The target was the HTH-type transcriptional repressor YvoA from Alphaproteobacteria.

Target sequence: MMGEAPDSRVPRYRELSDQIARQIEDGDLAPGAALPPERTLAELHGVSRVTVRKAMETLSGRGLIEQRRGAGTFVSKRVSQPLSVLTSFSEDVAARGMVAKSRLVHSGVGRASPEEVIGLGLAPGHPVTRIIRLRSADGQPLALEAATVLNVALPDPSLASDSLYATLAERGMRPVRAVQRLTAIAIDAYAAGLLEVEPGAPALLITRIGYTAEDRAVEFTRSTFRGDRWDFVAELS

Starting minibinder sequence: MKKIRLVDILIEKKFSEDLNMPAFIEAILTFHFEADDGKKYEVKYYYKDGHLTISKLKKYFKEALKEVKEHGEYYEVDELKI

In silico complex, binder last:
């Protein structure tokens, strides 16, 4: 009886949250399903209730669960996956044992370029808001993400958070459908400088157009991934 | 022998219109191929679990290529060029 439950055998709250996240991802816990109470989760996983609460806070912060006062905790119907990426950039980087970081390269308001006019279905010169980020892992740049939204959807670029779609939702313009196109390209000089590769190097280009429930294009995002650091590009090339 | 190249991959994701709690409905994954004689192929998958990883995308690509090869003359898939 004694010695069966040493503290070192209890999973950390992160291990628990990752396990539950995988169950949600795999469909073992369906959208809208109730999670067991915290006491039951503590018993099932052999951890303290404090550990369970931290895991639940982590899952809630990731948008995977939500608490309904007086009714319990439920798997969110909101998809946690970003619409612009096949999988989370952070998840793929972490699976390789690396630390992901993002750096703001540019944010501002401007007039739609020809490419943005076509992507968003705009008149030439229509106002847009741009946010450009360089995504890195362990100090090496991997991807350049250039997001353009209708200016009316985000008039002040300083209000953008890591959850662009949550920001858009506050103005009634959250995308509910996205179309993404994946192609192999040669990196242009601007992106090459930021990604620390030679101009013309192979890259994966993912373009995304996000649409509201009214089928209005509100987001046009171009993400350029270095081909030498992203194995799938060779299969596309 | 005909070569078959991948032209692009189209991914369409759709969520419910519940603005507070959108739920994943479906993803449609479309592979477009073109043979060197100009013949075009389209292979479409309906992806239901909501989480599409690069690893899963690679598996679907290999399956799509197999479908194109099995339905005609033997083709060699060319390496895509940028």
């Amino acid at each position: 009886m004694m010695g069966e439950a040493p503290d070192s055998r209890v999973p950390r709250y992160r291990e628990l949250s990752d396990q539950i996240a995988r169950q949600i991802e795999d469909g073992d816990l369906a959208p809208g399903a109730a999670l067991p109470p915290e006491r039951t989760l503590a018993e099932l996983h052999g951890v303290s209730r404090v550990t369970v609460r931290k895991a639940m806070e982590t899952l809630s912060g990731r948008g995977l669960i939500e608490q309904r006062r007086g009714a319990g905790t439920f798997v969110s119907k909101r998809v946690s996956q970003p619409l612009s990426v096949l999988t989370s950039f952070s998840e793929d980087v972490a699976a390789r044992g690396m630390v992901a970081k993002s750096r703001l390269v540019h944010s501002g308001v401007g007039r739609a370029s020809p490419e943005e006019v076509i992507g968003l279905g705009l008149a030439p010169g229509h106002p847009v808001t741009r946010i450009i980020r360089l995504r890195s892992a362990d100090g090496q740049p991997l991807a350049l993400e250039a997001a353009t939204v209708l200016n009316v959807a985000l008039p002040d670029p300083s209000l953008a958070s890591d959850s662009l779609y949550a920001t858009l939702a506050e103005r009634g313009m959250r995308p509910v459908r996205a179309v993404q196109r994946l192609t192999a390209i040669a990196i242009d000089a601007y992106a090459a400088g930021l990604l620390e590769v030679e101009p013309g190097a192979p890259a994966l280009l993912i373009t995304r157009i996000g649409y509201t429930a009214e089928d209005r294009a509100v987001e046009f995002t171009r993400s350029t991934f270095r081909g030498d650091r992203w194995d799938f590009v060779a299969e596309l090339s | 022998m005909k070569k078959i190249r991948l032209v692009d991959i189209l991914i369409e994701k759709k969520f419910s219109e519940d603005l507070n709690m959108p739920a994943f409905i479906e993803a449609i994954l479309t592979f477009h191929f073109e043979a060197d004689d100009g013949k075009k192929y389209e292979v479409k998958y309906y992806y239901k679990d909501g989480h599409l990883t690069i690893s899963k995308l690679k598996k679907y690509f290999k399956e799509a290529l197999k479908e194109v090869k099995e339905h005609g003359e033997y083709y060699e898939v060319d390496e895509l060029k940028i």

All structures and binding effects described here were predicted from computer models, and none was measured.

The first trial made the replacement G50Y in a binder loop, where glycine had no consistent contact with the target. The variant was predicted to bind far less tightly than the starting sequence, which remained the parent. It could not be placed reliably on the target. Tyrosine may have crowded the site or disfavored a backbone shape open to glycine.

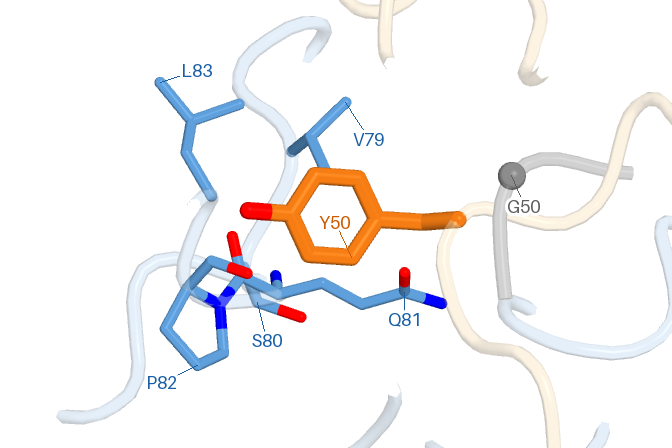
G50Y laid onto the parent's pose near target residues V79 to L83, with the old residue gray, the new one orange and the target's residues blue. In every panel, a dashed line is a polar contact in that particular model; the description keeps to bonds found in a majority of the models.

Trial 2 introduced P22E in a binder loop, where proline grazed target K77, V79 and R174. After this replacement the predicted affinity was higher, and the variant became the parent sequence. The glutamate only brushed target T87, while the binder shifted, separating its F15 from target L83 and its E17 from target A213. These contacts did not explain the gain, though removing proline may have let the loop settle differently.

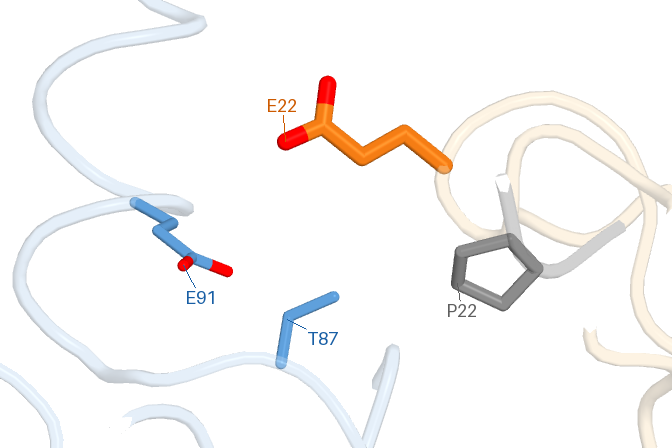
P22E near target T87 and E91, with the old binder laid onto the new pose.

Trial 3 tested L6R in the binder's first strand, where leucine lay against target L236 and shared a backbone hydrogen bond with target S237. The computed consequence for complex formation was a large loss, and the replacement was dropped. No dependable binding mode emerged. Arginine's bulky, charged end may have been hard to accommodate in this parent's pose.

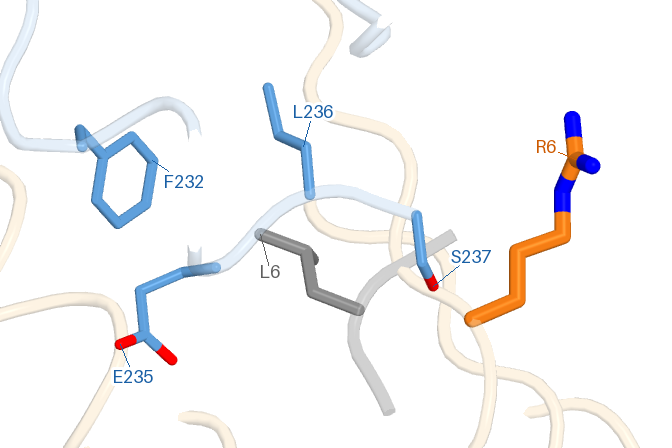
L6R laid onto the parent's pose beside target F232, E235, L236 and S237.

Trial 4 made L10N in the same strand, at a leucine that rested on target V179 and R181. The modelled complex was far weaker than with the parent sequence, so leucine stayed. The variant had no reliable pose. A short polar amide was probably a poor substitute for covering the valine and the hydrocarbon stem of the arginine, and asparagine also tends to disfavor strands.

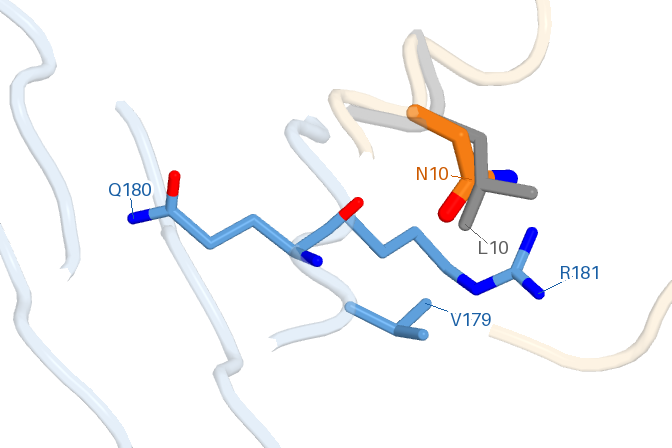
L10N laid onto the parent's pose beside target V179, Q180 and R181.

Trial 5 paired R5S in the strand with F61L in the binder's helix. The arginine had hydrogen-bonded to target S237, and the phenylalanine had leaned on target F232. Afterwards the predicted affinity was about the same, and the parent sequence was kept. In a shifted pose, serine only grazed S237, while leucine met target F232 and E235. This suggested that an aliphatic side chain could stand in for the ring.

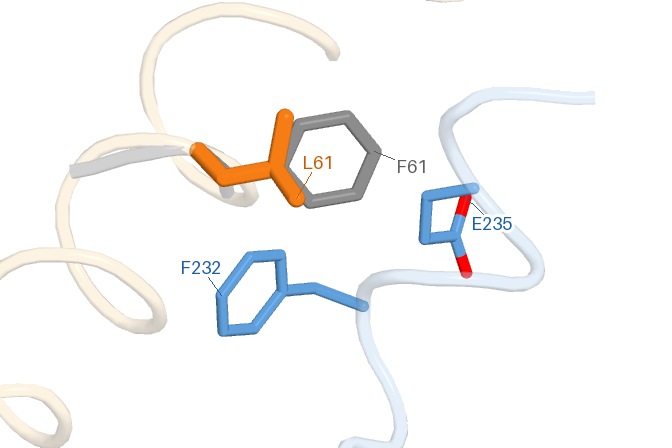
F61L beside target F232 and E235, with the old binder laid onto the new pose.

Trial 6 combined E22R, at the loop glutamate that brushed target T87, with F61E, at the ring lying on target F232. The predicted effect on binding was a large loss, and neither replacement was retained. The variant could not be positioned with confidence. Placing a carboxylate against hydrophobic F232 was a plausible cause, but the charge reversal in the loop could also have been responsible.

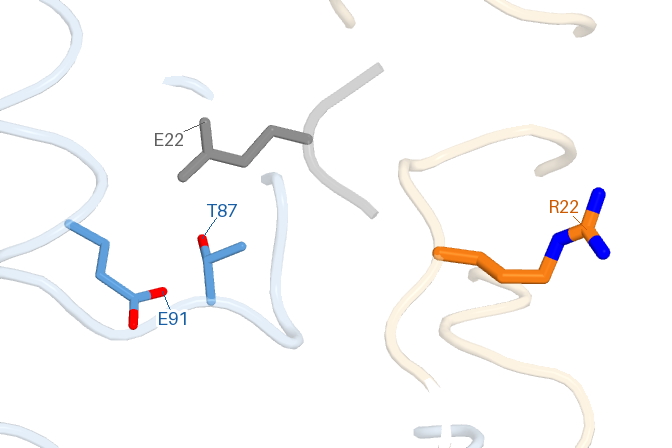
E22R laid onto the parent's pose near target T87 and E91.

Trial 7 joined K13G in the strand with I54W in the helix. The lysine had shared a backbone hydrogen bond with target A178, and the isoleucine had touched target W230. This variant was predicted to bind far more tightly and became the parent sequence. Glycine kept the backbone bond, and tryptophan reached target L182, L204, I206, W230 and F232. As the pose moved, binder F24 met target A178 and binder K58 met target D231. The broad indole probably covered this hydrophobic patch better, but removing the lysine side chain may also have helped, and neither replacement was tested alone.

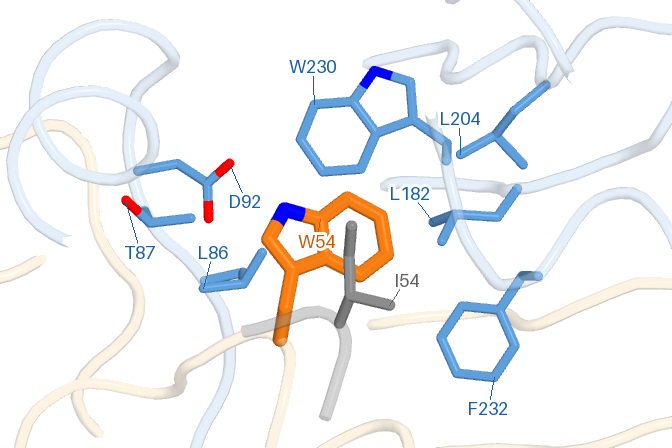
I54W among target L182, L204, W230 and F232, with the old binder laid onto the new pose.

Trial 8 tried L6K at the strand leucine, which still lay against target L236. After the replacement the computed affinity was essentially unchanged, and the parent sequence stood. Lysine found no lasting partner. The pose adjusted, bringing binder D8 onto target T183 and binder F61 onto L236, while binder K58 left target D231. The new contacts may have compensated for the leucine. The contrast with L6R could have reflected either the side chain or the different parent.

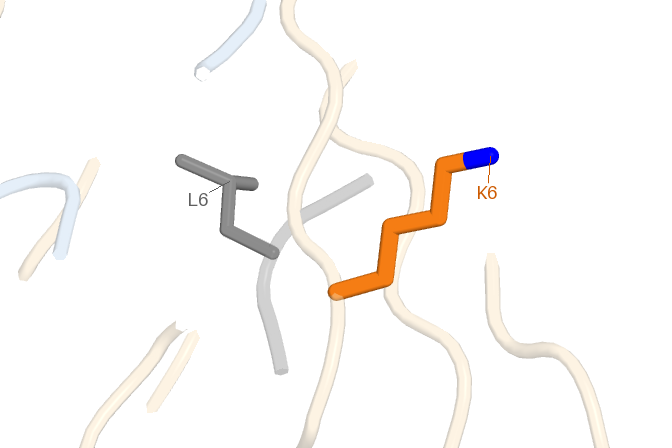
L6K with the old binder laid onto the new pose and no target residue close enough to be drawn.

Trial 9 made F15L in the strand, where phenylalanine touched target Y165, P175, V176, R177 and A178 and formed a backbone hydrogen bond with V176. The modelled consequence for binding was a gain, and the replacement was carried forward. Leucine kept all those contacts, but the pose shifted. Binder L19 gained a backbone hydrogen bond to target S163, binder L6 moved from target L236 to F232, and binder E22 approached the like-charged target E145. Binder K58 and F61 lost contact with target D231 and E235, respectively. The smaller side chain may have let the adjoining loop sit more favorably.

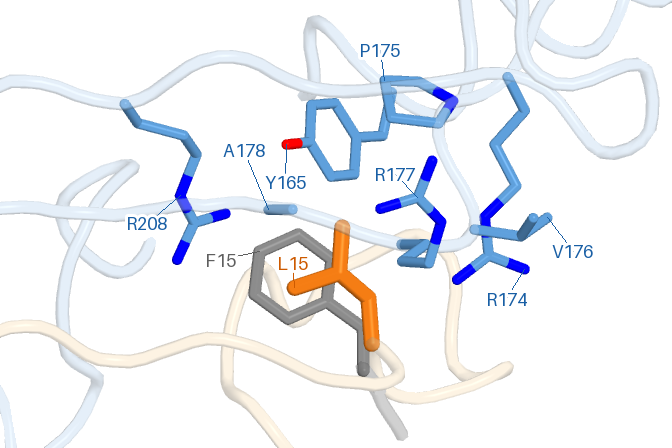
F15L beside target Y165, P175, V176, R177 and A178.

Trial 10 combined I11V, at a strand residue hydrogen-bonded to the backbone of target Q180, with S55H, at a helix residue without a regular target partner. The complex was predicted to be about as tight as with the parent sequence, which was retained. Valine preserved the backbone bond, and histidine made no persistent contact. Both isoleucine and valine favor strands, which probably made that exchange easy.

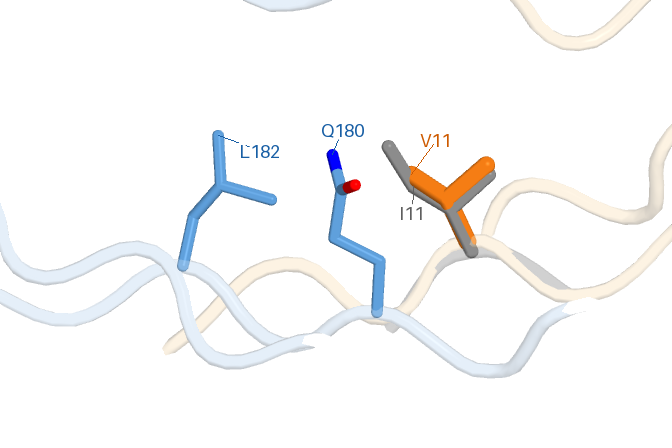
I11V beside target Q180 and L182, with the old binder laid onto the new pose.

Trial 11 reversed a loop charge with E17K, where glutamate lightly touched target R174. The expected affinity afterwards was about the same, and the replacement was not adopted. Lysine made a backbone hydrogen bond to R174. In the shifted pose, binder L6 returned from target F232 to L236, and binder F61 regained target E235. Charge seemed to matter little here, perhaps because neither side chain engaged the arginine closely.

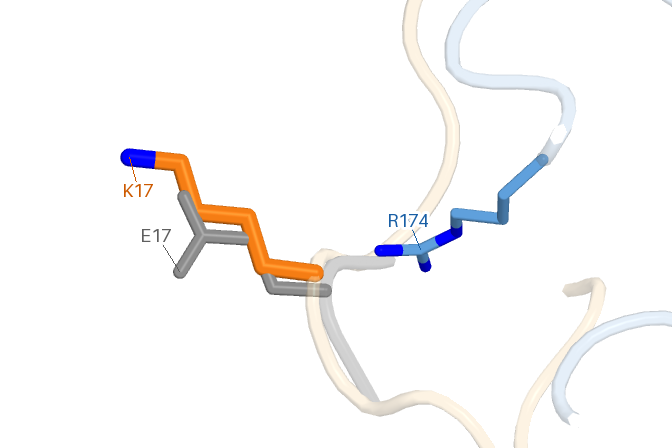
E17K near target R174, with the old binder laid onto the new pose.

Trial 12 restored the loop proline with E22P and added E67D in the helix. Binder E22 had rested on target Y165, made a backbone hydrogen bond to target R208 and sat near target E145, whereas binder E67 had no stable contact. The pair made no appreciable difference to predicted binding, and the parent sequence stayed. Proline kept the Y165 contact and formed a backbone hydrogen bond to target T87. With the shift in pose, binder M21 reached target E91, binder W54 traded target F232 for D92, and binder S16 lost its backbone bond to target R174. The earlier benefit of glutamate may therefore have depended on the sequence around it.

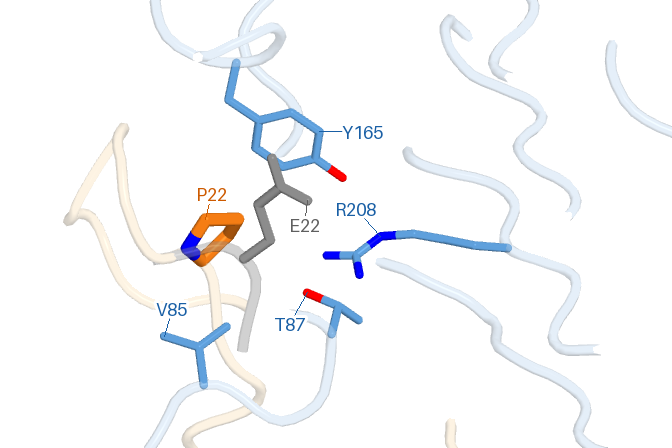
E22P near target V85, T87, Y165 and R208, with the old binder laid onto the new pose.

Trial 13 paired L19Q in the loop with W54Y in the helix. The leucine had touched target A166, A169 and R174 and made a backbone hydrogen bond to target S163, while the tryptophan had lain on target L204 and F232. The variant was predicted to bind far less tightly than the parent sequence and was set aside. Glutamine held no steady contact, and tyrosine lay instead against target L86, D92, F225 and W230. Binder L15 also came away from target Y165, P175 and R177 as the pose changed. Two hydrophobic anchors appeared to have been disturbed, and their shares of the loss could not be separated.

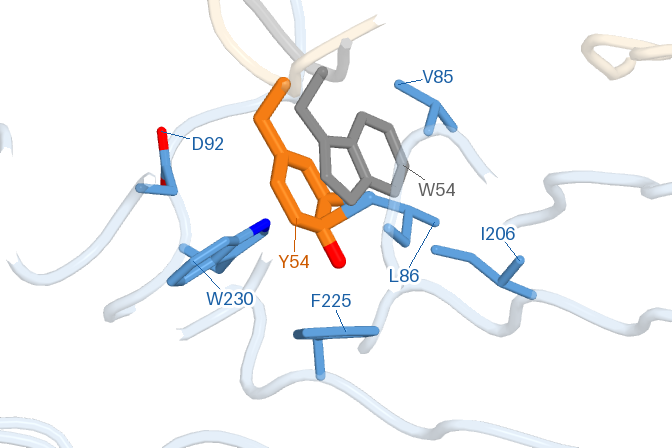
W54Y among target L86, D92, F225 and W230, with the old binder laid onto the new pose.

Trial 14 changed neighboring strand residues with I9E and L10F. The isoleucine had both touched target L182 and hydrogen-bonded to its backbone, and the leucine had rested on target R181. After these replacements the predicted affinity was lower, and neither was kept. Glutamate retained the backbone bond but lost the packing, while phenylalanine contacted target V179 and R181. A charge beside nonpolar L182 seemed the likelier cause, although a cost from the ring could not be excluded.

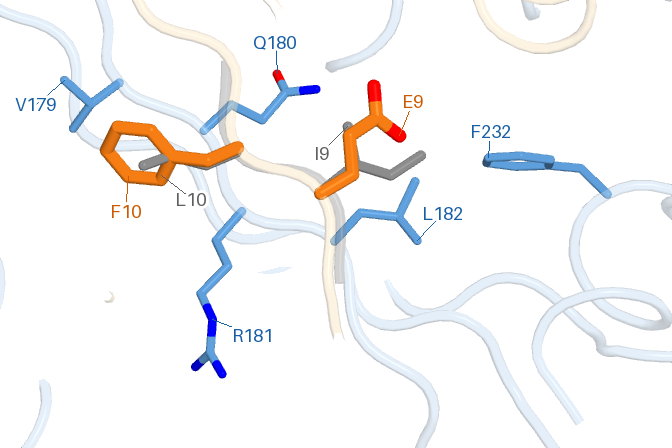
I9E and L10F beside target V179, Q180, R181, L182 and F232.

Trial 15 tested D8S in the strand, where aspartate lay against target R181 and formed a salt bridge with it. The computed effect on complex formation was negligible, leaving the parent sequence in place. Serine hydrogen-bonded to R181, and binder L6 and F61 picked up target L236 and E235, respectively. These contacts may have made up for the salt bridge, or it may have contributed little.

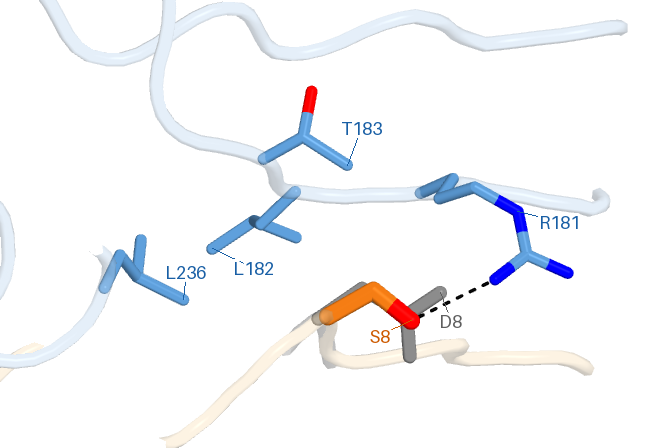
D8S near target R181, L182, T183 and L236.

Trial 16 introduced T53M at a loop threonine with no consistent target contact. The variant was predicted to bind about as tightly as the parent sequence and was not carried forward. Methionine only skimmed target L83, S84 and T87, and binder L6 gained contact with target L236. The longer side chain probably buried too little surface to matter.

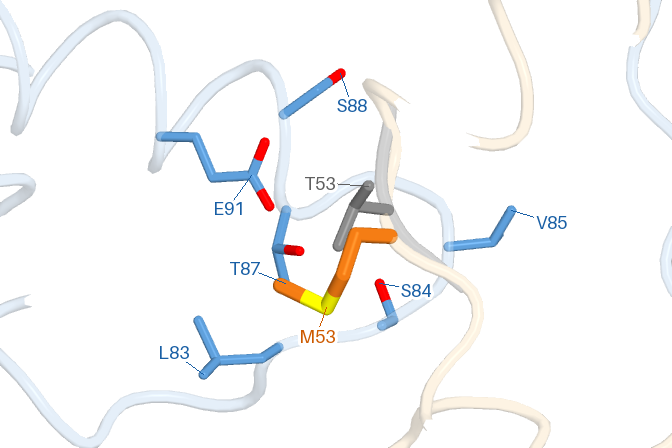
T53M near target L83, S84 and T87.

The best design overall came from trial 9 and carried K13G, F15L, P22E and I54W. It was predicted to bind far more tightly than the starting minibinder.

Its sequence was: MKKIRLVDILIEGKLSEDLNMEAFIEAILTFHFEADDGKKYEVKYYYKDGHLTWSKLKKYFKEALKEVKEHGEYYEVDELKI

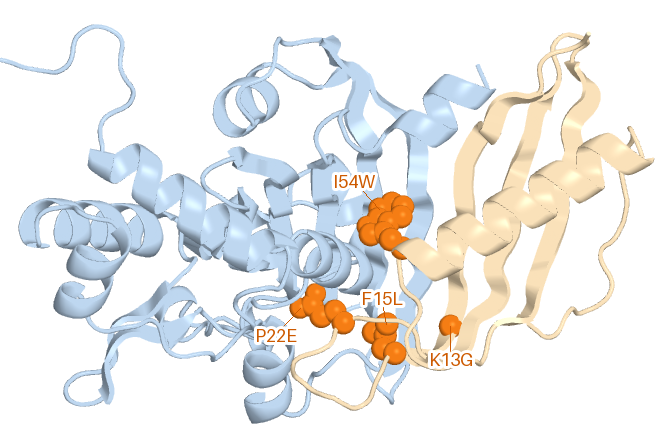
The whole final complex, with the target pale blue, the binder pale orange and the side chains that differ from the start as orange spheres.

The predictions favored a binder strand paired with the target's strand, through backbone hydrogen bonds from binder positions 9, 11, 13 and 15 to target L182, Q180, A178 and V176. Along it, they favored hydrophobic side chains at 9 and 10 and leucine over phenylalanine at 15, while glycine sufficed at 13. Beyond the strand, the preferred design placed L19 against target A166 and A169, W54 against target L204 and F232, and a nonpolar residue at 61 against F232. The evidence for binder positions 9, 13, 19, 54 and 61 came only from paired replacements.

The predictions argued against tyrosine at binder position 50, asparagine at 10 and arginine at 6, although lysine at 6 was tolerated in a later parent. They also disfavored the pairs that put polar or charged residues at 9, 19 or 61, which included tyrosine at 54 and arginine at 22. Glutamate at 22 helped early but later appeared dispensable, and the replacements at 5, 8, 11, 17, 53, 55 and 67 appeared to matter little. Overall, the models favored strand pairing and well-fitted hydrophobic contacts over any particular charge pair.